# Substitutions in a nanobody against a bacterial DUF2203 protein

A tryptophan sat in a loop of the target, a bacterial DUF2203 domain-containing protein, beside a stretch of helical surface. The binder was a 122-residue nanobody (VHH), numbered sequentially along its chain. Every structure and every gain, loss or tie below was computed rather than measured.

Target: METQVKYFTVAEANRTLPLVKRIVRDIINTAYEIRSKSDLLGGHYHGNPDILKMSSQINEYIKELEEIGCLYKDWNFQIGLVDFPALINDKEVYLCWRSDEKEIKFYHELTNGYSDRKPIPPEYL

Starting binder: QVQLQESGGGLVQAGGSLRLSCAASGNISRREIMGWYRQAPGKEREFVAGIDRDGDTKYADSVKGRFTISRDNAKNTVYLQMNSLKPEDTAVYYCAVIALYNMILRNEADYWGQGTQVTVSS

Predicted complex (target, then binder):
Amino acid sequence: METQVKYFTVAEANRTLPLVKRIVRDIINTAYEIRSKSDLLGGHYHGNPDILKMSSQINEYIKELEEIGCLYKDWNFQIGLVDFPALINDKEVYLCWRSDEKEIKFYHELTNGYSDRKPIPPEYL
Amino acid sequence: QVQLQESGGGLVQAGGSLRLSCAASGNISRREIMGWYRQAPGKEREFVAGIDRDGDTKYADSVKGRFTISRDNAKNTVYLQMNSLKPEDTAVYYCAVIALYNMILRNEADYWGQGTQVTVSS
């Protein structure tokens, strides 16, 4: 199956955000449940059917984000970070959203991350 | 199917450096990262460092500031530069491909290399 990178405008990404917010919430809640179950098992979680099922569910949620065209980037699974591919000055960048932010206002270059993000120039809003 | 080939292990004095390499054959999705785990004798395998296709990284607290992971996407290869080595770093180091959901508990990977021994003498 062909994979095609979708480039978002800022307006498109913000219109998609209500759906993305729900998916990210489900990811974070399920990750919390995985950690809680592992703690109840005393760290003996290998092969546990509930943890396997929840892990599969997180994989499906991350695939949903990819099908929308964006990338899940919070490897700690605590708050949620999502990158949206975009073009600024004809260069590939990522529009960057953290789940506690109301809207997408920042971007970073492909080689940078959340900590180096910059405000989106007004002409792209 | 991904195959992983590690190289660069060996014996080094405390305070010294080593650089590990891992070449992957096959495709690694954006839902996966490449990284390193290590296992010392009598201990459980533990996460050391990981890097995704975009260059985002994560390190175990015990190696932060001493180890640097990097990636060459054209060669499908990751590197672990290990500086200021301590005897506690002695372990078999395994290259791994890790689905993002496995980072929640950090003890699983989808593909493992065969491992390379790193021994740090005092």

That tryptophan was W75, initially touched by all three of the binder's CDR loops. Each mutant was built on and compared with the working design, the best one so far.

## D52F

Binder D52, in CDR2, formed a salt bridge with target K73 and touched W75. Owing to D52F, the predicted complex weakened sharply. Phenylalanine kept only the W75 contact and the pose shifted, so here the ring apparently could not replace the charge pair.

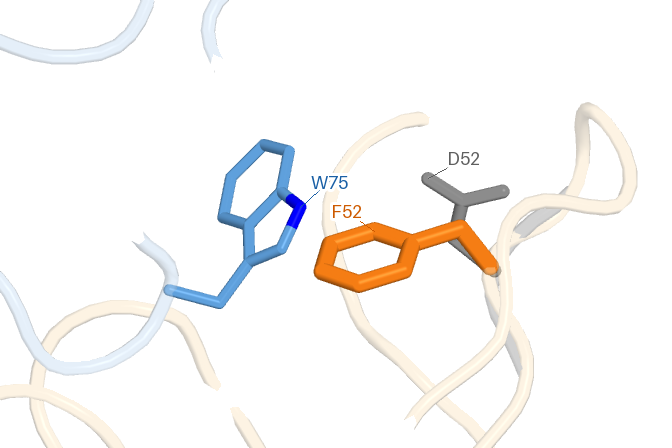
D52F near W75, with the old binder overlaid on the new pose (old side chain gray, new orange, target blue). Dashes in these pictures mark polar contacts in a single prediction; the text follows the consensus of the predictions, so the two can differ.

## N102R

Binder N102, in CDR3, had no steady target contact. N102R increased predicted affinity and joined the working design. Arginine found no steady partner either, leaving the gain unexplained.

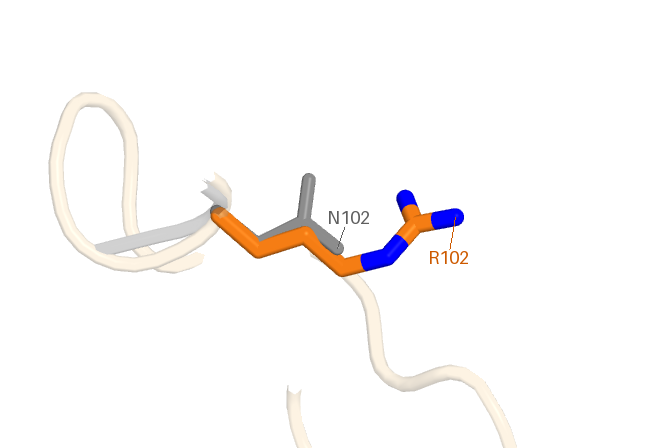
N102R, with no target residue close enough to draw.

## L100F

Binder L100, in CDR3, lay against target I62, W75 and F77. Once L100F was introduced, the modelled binder became tighter, and I carried it forward in this account as the working design. The ring left I62 and spanned Y72, D74, W75 and F77, probably covering this aromatic-rich loop better than leucine could.

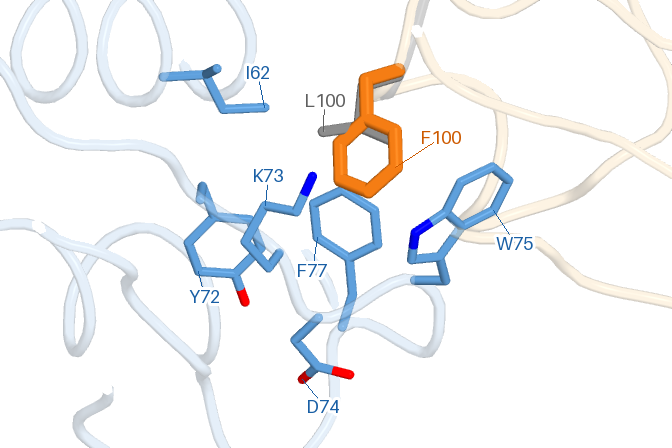
L100F with target I62, Y72, W75 and F77.

## G50P + L105G + R106N + N107R

Binder G50 grazed target W75, while in CDR3, L105 touched target I34, R35, S38 and Y45, R106 hydrogen-bonded to N76, and N107 to Y45. The combination was likely a major setback. Proline reached W75, but both hydrogen bonds and most of the leucine's packing vanished. No single substitution could be blamed.

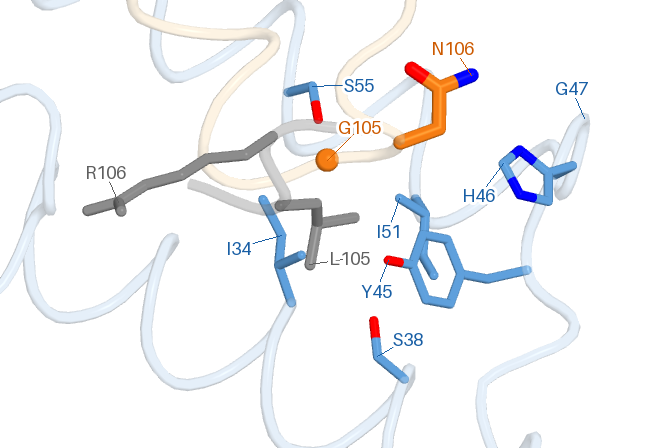
L105G + R106N near target I34, S38, Y45 and H46.

## M103F

Binder M103, in CDR3, rested against target W75. In a word, the prediction for M103F was "worse". The ring still touched W75, but binder N107 lost its hydrogen bond to target Y45, suggesting that the rigid bulk disturbed CDR3.

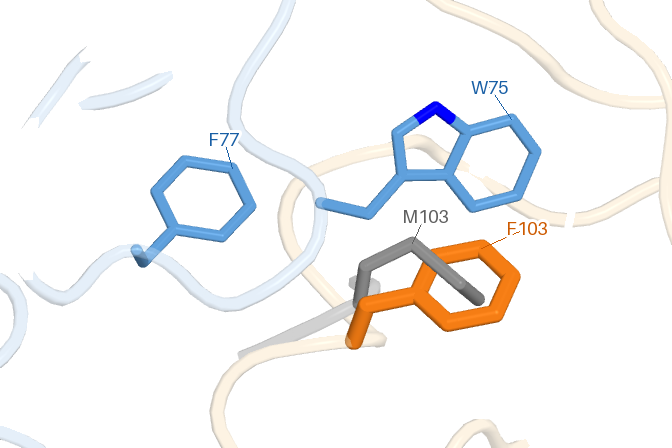
M103F with target W75 and F77.

## I33T

Binder I33, in CDR1, also contacted target W75. With I33T aboard, expected affinity fell. Threonine kept the contact, but being smaller and more polar, it probably suited the indole ring less well.

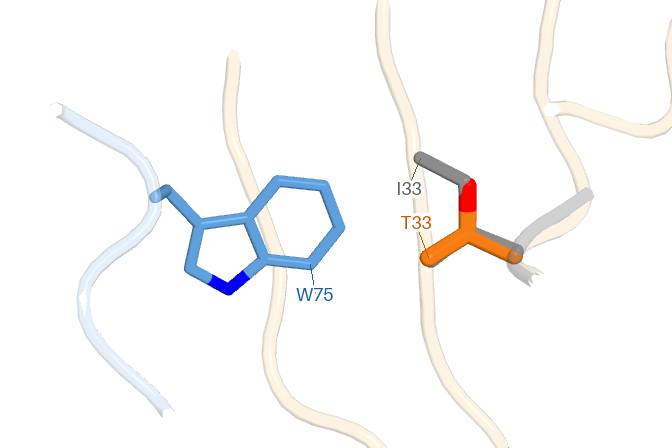
I33T beside target W75.

## D52F + T57W + K58N + I104V

In CDR2, binder D52 paired with target K73 and touched W75, T57 grazed W75, and K58 touched W75 and hydrogen-bonded to N76. Binder I104, in CDR3, met target A31, I34, R35, I58 and F77. Owing to these substitutions, the predicted complex strengthened, and all four entered the working design.

F52 now lay against both K73 and W75, W57 remained peripheral, N58 retained W75, and V104 kept A31, I34 and F77. D52F had fared badly alone in the starting binder, so its effect seemed to depend on context, though no substitution could claim this gain individually.

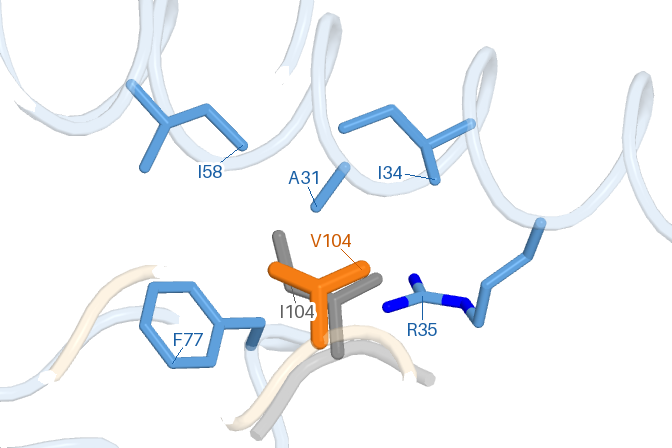
I104V among target A31, I34, R35, I58 and F77.

## W57F + N58F + L105F + R106E

Binder W57 skimmed target W75 and N58 leaned on it. Binder L105 touched target I34 and Y45, and R106 hydrogen-bonded to N76 and the W75 backbone. These changes greatly decreased predicted affinity. No reliable pose emerged, so crowding and the charge reversal were only possible explanations.

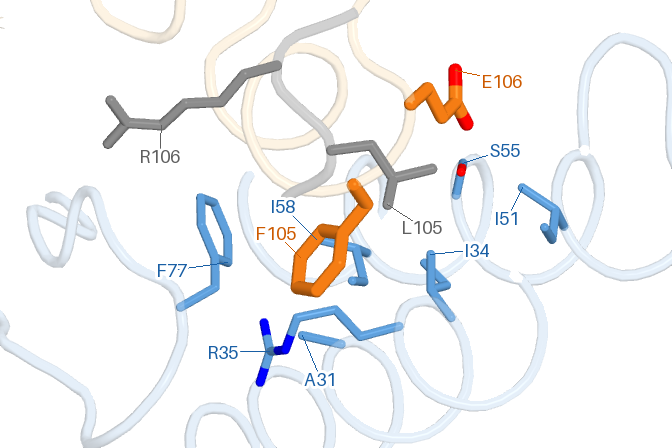
L105F + R106E, overlaid on the earlier design's pose, near target I34, R35, I51 and S55.

## Y101Q

Binder Y101, in CDR3, lay along target S55, I58 and N59. Once Y101Q was introduced, the modelled binder became weaker. Glutamine reached the same residues, but presumably covered the helix less effectively than a broad ring.

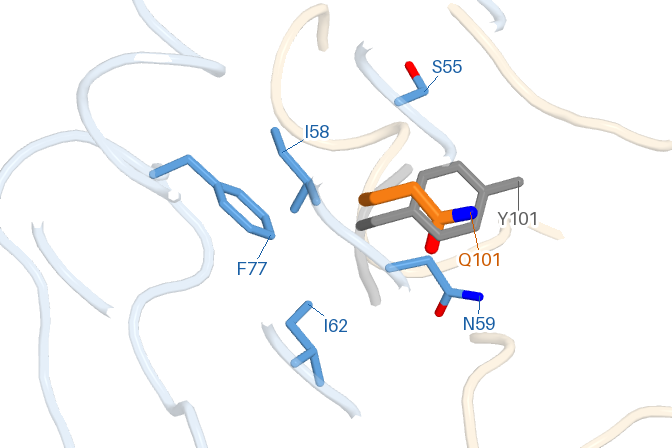
Y101Q against target S55, I58 and N59.

## G50E

Binder G50, in CDR2, only brushed target W75. G50E was likely a severe setback. The mutant could not be placed with confidence, perhaps because there was little room for a side chain beside the tryptophan.

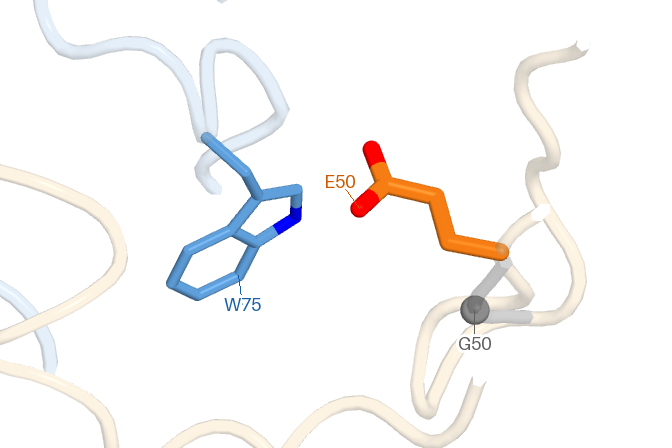
G50E near target W75.

## N107F

Binder N107 touched and hydrogen-bonded to target Y45. My one-word summary of the N107F prediction would be "worse". The ring contacted Y45 and I51 but could not hydrogen-bond, and binder R106 lost its bond to the target's W75 backbone. The added packing apparently did not compensate.

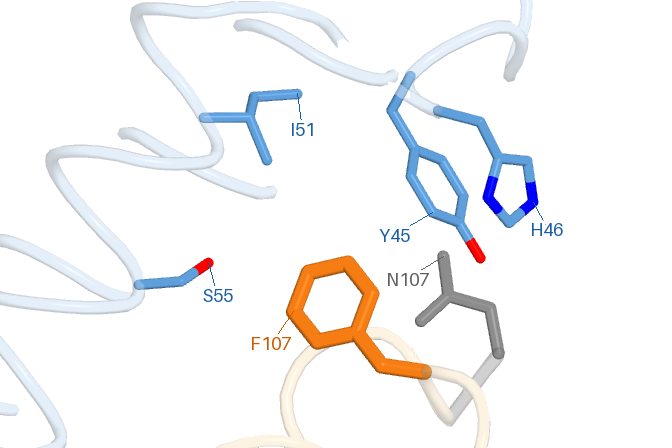
N107F near target Y45 and I51.

## M103V

Binder M103 now touched both W75 and F77 on the target. With M103V, expected affinity dropped steeply. Valine reached only F77, and hydrogen bonds to Y45 and the W75 backbone disappeared. Taken with M103F, this suggested a need for methionine's length and flexibility.

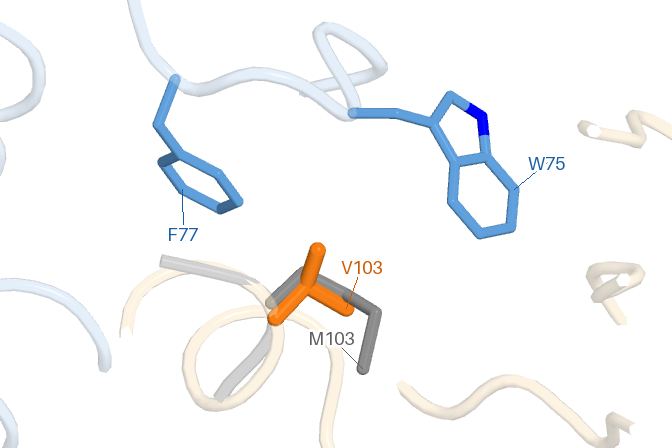
M103V with target W75 and F77.

## F100I

Binder F100 spanned target Y72 through W75, plus F77. Owing to F100I, the predicted complex weakened greatly. Isoleucine retreated to I62, W75 and F77, as leucine had, supporting the idea that the ring's reach mattered.

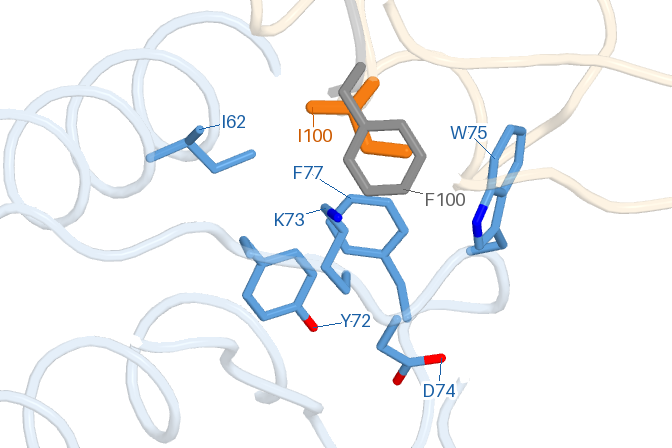
F100I with target I62, Y72, W75 and F77.

## R31N

Binder R31, in CDR1, touched target I62 and K63 and formed a salt bridge with E66. R31N left predicted affinity essentially unaltered and was not adopted. Asparagine kept I62 and hydrogen-bonded to E66, so a neutral polar partner seemed sufficient.

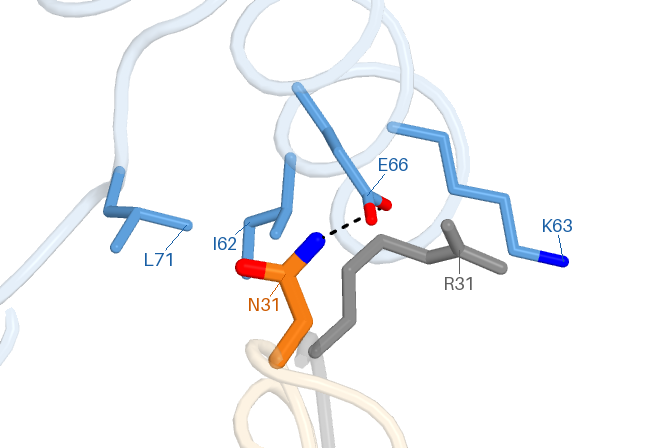
R31N near target I62, K63 and E66.

## W57T

Binder W57 made only glancing contact with target W75. Once W57T was introduced, the modelled binder was neither appreciably tighter nor weaker, and W57 stayed. Threonine was equally peripheral, suggesting that T57W had contributed little earlier.

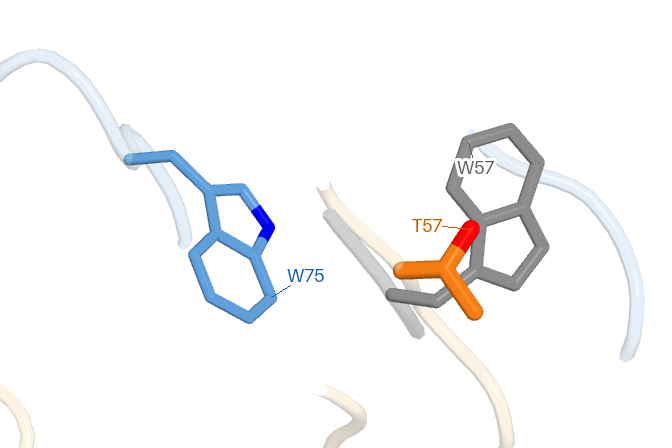
W57T near target W75.

## F52Q

Binder F52 lay against target K73 and W75. F52Q was likely a setback. Glutamine hydrogen-bonded to K73 and still touched W75, but binder F100 lost its K73 contact. In this background, a ring against the lysine's hydrocarbon stem seemed preferable.

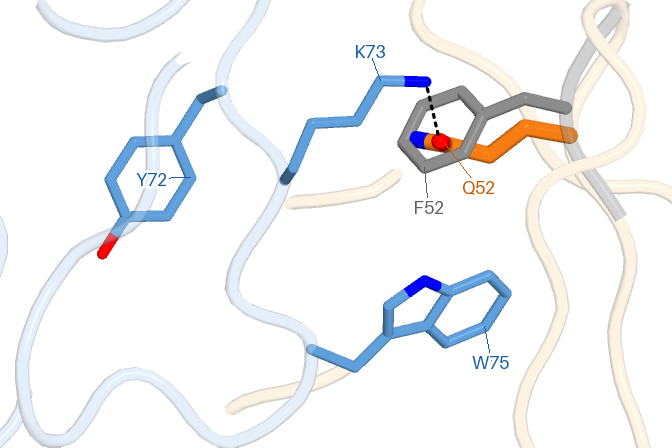
F52Q with target Y72, K73 and W75.

## F52S + D56L + F100N + Y101R

Binder F52 and F100 both met target K73 and W75, binder D56 touched K73 and hydrogen-bonded to W75, and Y101 covered the helix around target I58. The prediction, in brief, was "much worse". No trustworthy pose was found. Removing so much aromatic surface was a plausible cause, though the effects could not be separated.

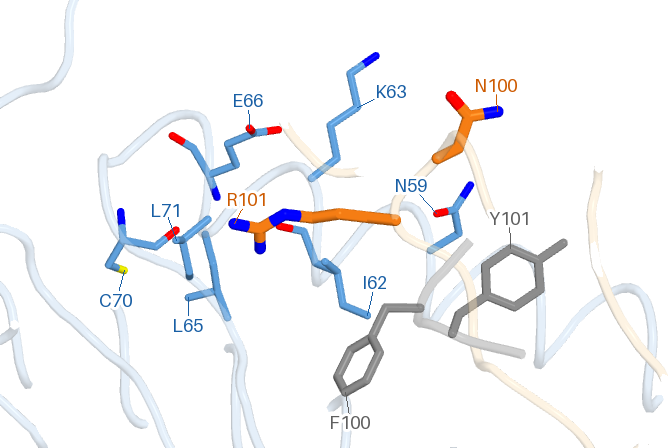
F100N + Y101R, overlaid on the earlier design's pose, near target N59, I62 and E66.

## I33V + F100L + Y101N + L105F

Binder I33 touched target W75, F100 the surrounding loop, Y101 the helix around I58, and L105 both I34 and Y45. With this set, expected affinity fell sharply. V33 kept W75, N101 hydrogen-bonded to S55, and F105 added I51 and S55, but L100 lost Y72, K73 and D74. That echoed F100I, although the other substitutions may have shared the blame.

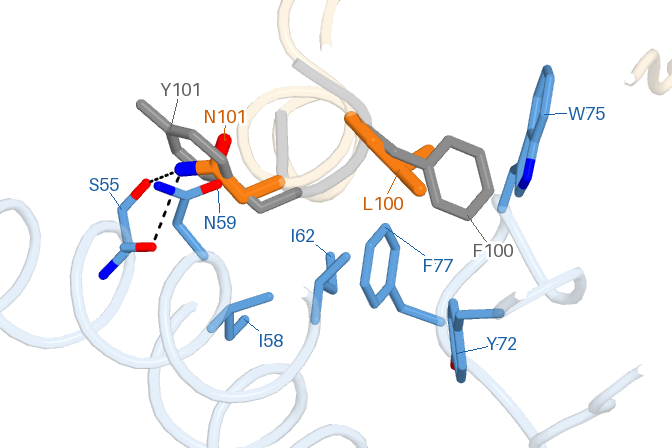
F100L + Y101N near target S55, I58, Y72 and W75.

## The final design and the target's preferences

The best design overall carried D52F + T57W + K58N + L100F + N102R + I104V. It was predicted to be far better than the start, with a confidently modelled interface.

Final binder: QVQLQESGGGLVQAGGSLRLSCAASGNISRREIMGWYRQAPGKEREFVAGIFRDGDWNYADSVKGRFTISRDNAKNTVYLQMNSLKPEDTAVYYCAVIAFYRMVLRNEADYWGQGTQVTVSS

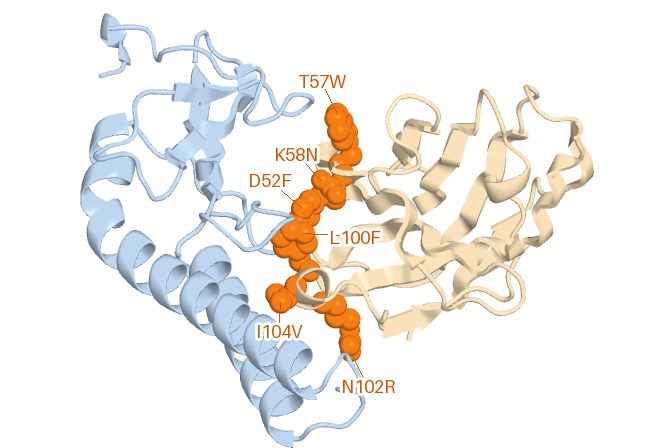
The final complex, with the target pale blue, the binder pale orange and side chains that differ from the start as orange spheres.

The predictions favored enclosing target W75 with well-fitted nonpolar side chains: phenylalanine at binder position 100, flexible methionine at 103 and isoleucine at 33. Phenylalanine at 52 was favored only in the later background. On the target's helices, tyrosine was preferred at binder 101, while V104 and L105 covered target I34.

Around that core, the favored designs kept binder D54 paired with target K73, R106 bonded to N76 and the W75 backbone, and N107 bonded to Y45. Arginine at 102 helped for no visible reason, and positions 31 and 57 tolerated the replacements tried.

The predictions argued against trading the rings at 100 and 101 for smaller or polar residues, putting valine or a ring at 103, placing glutamate at 50, or giving up the hydrogen bond at 107 for extra hydrophobic contact.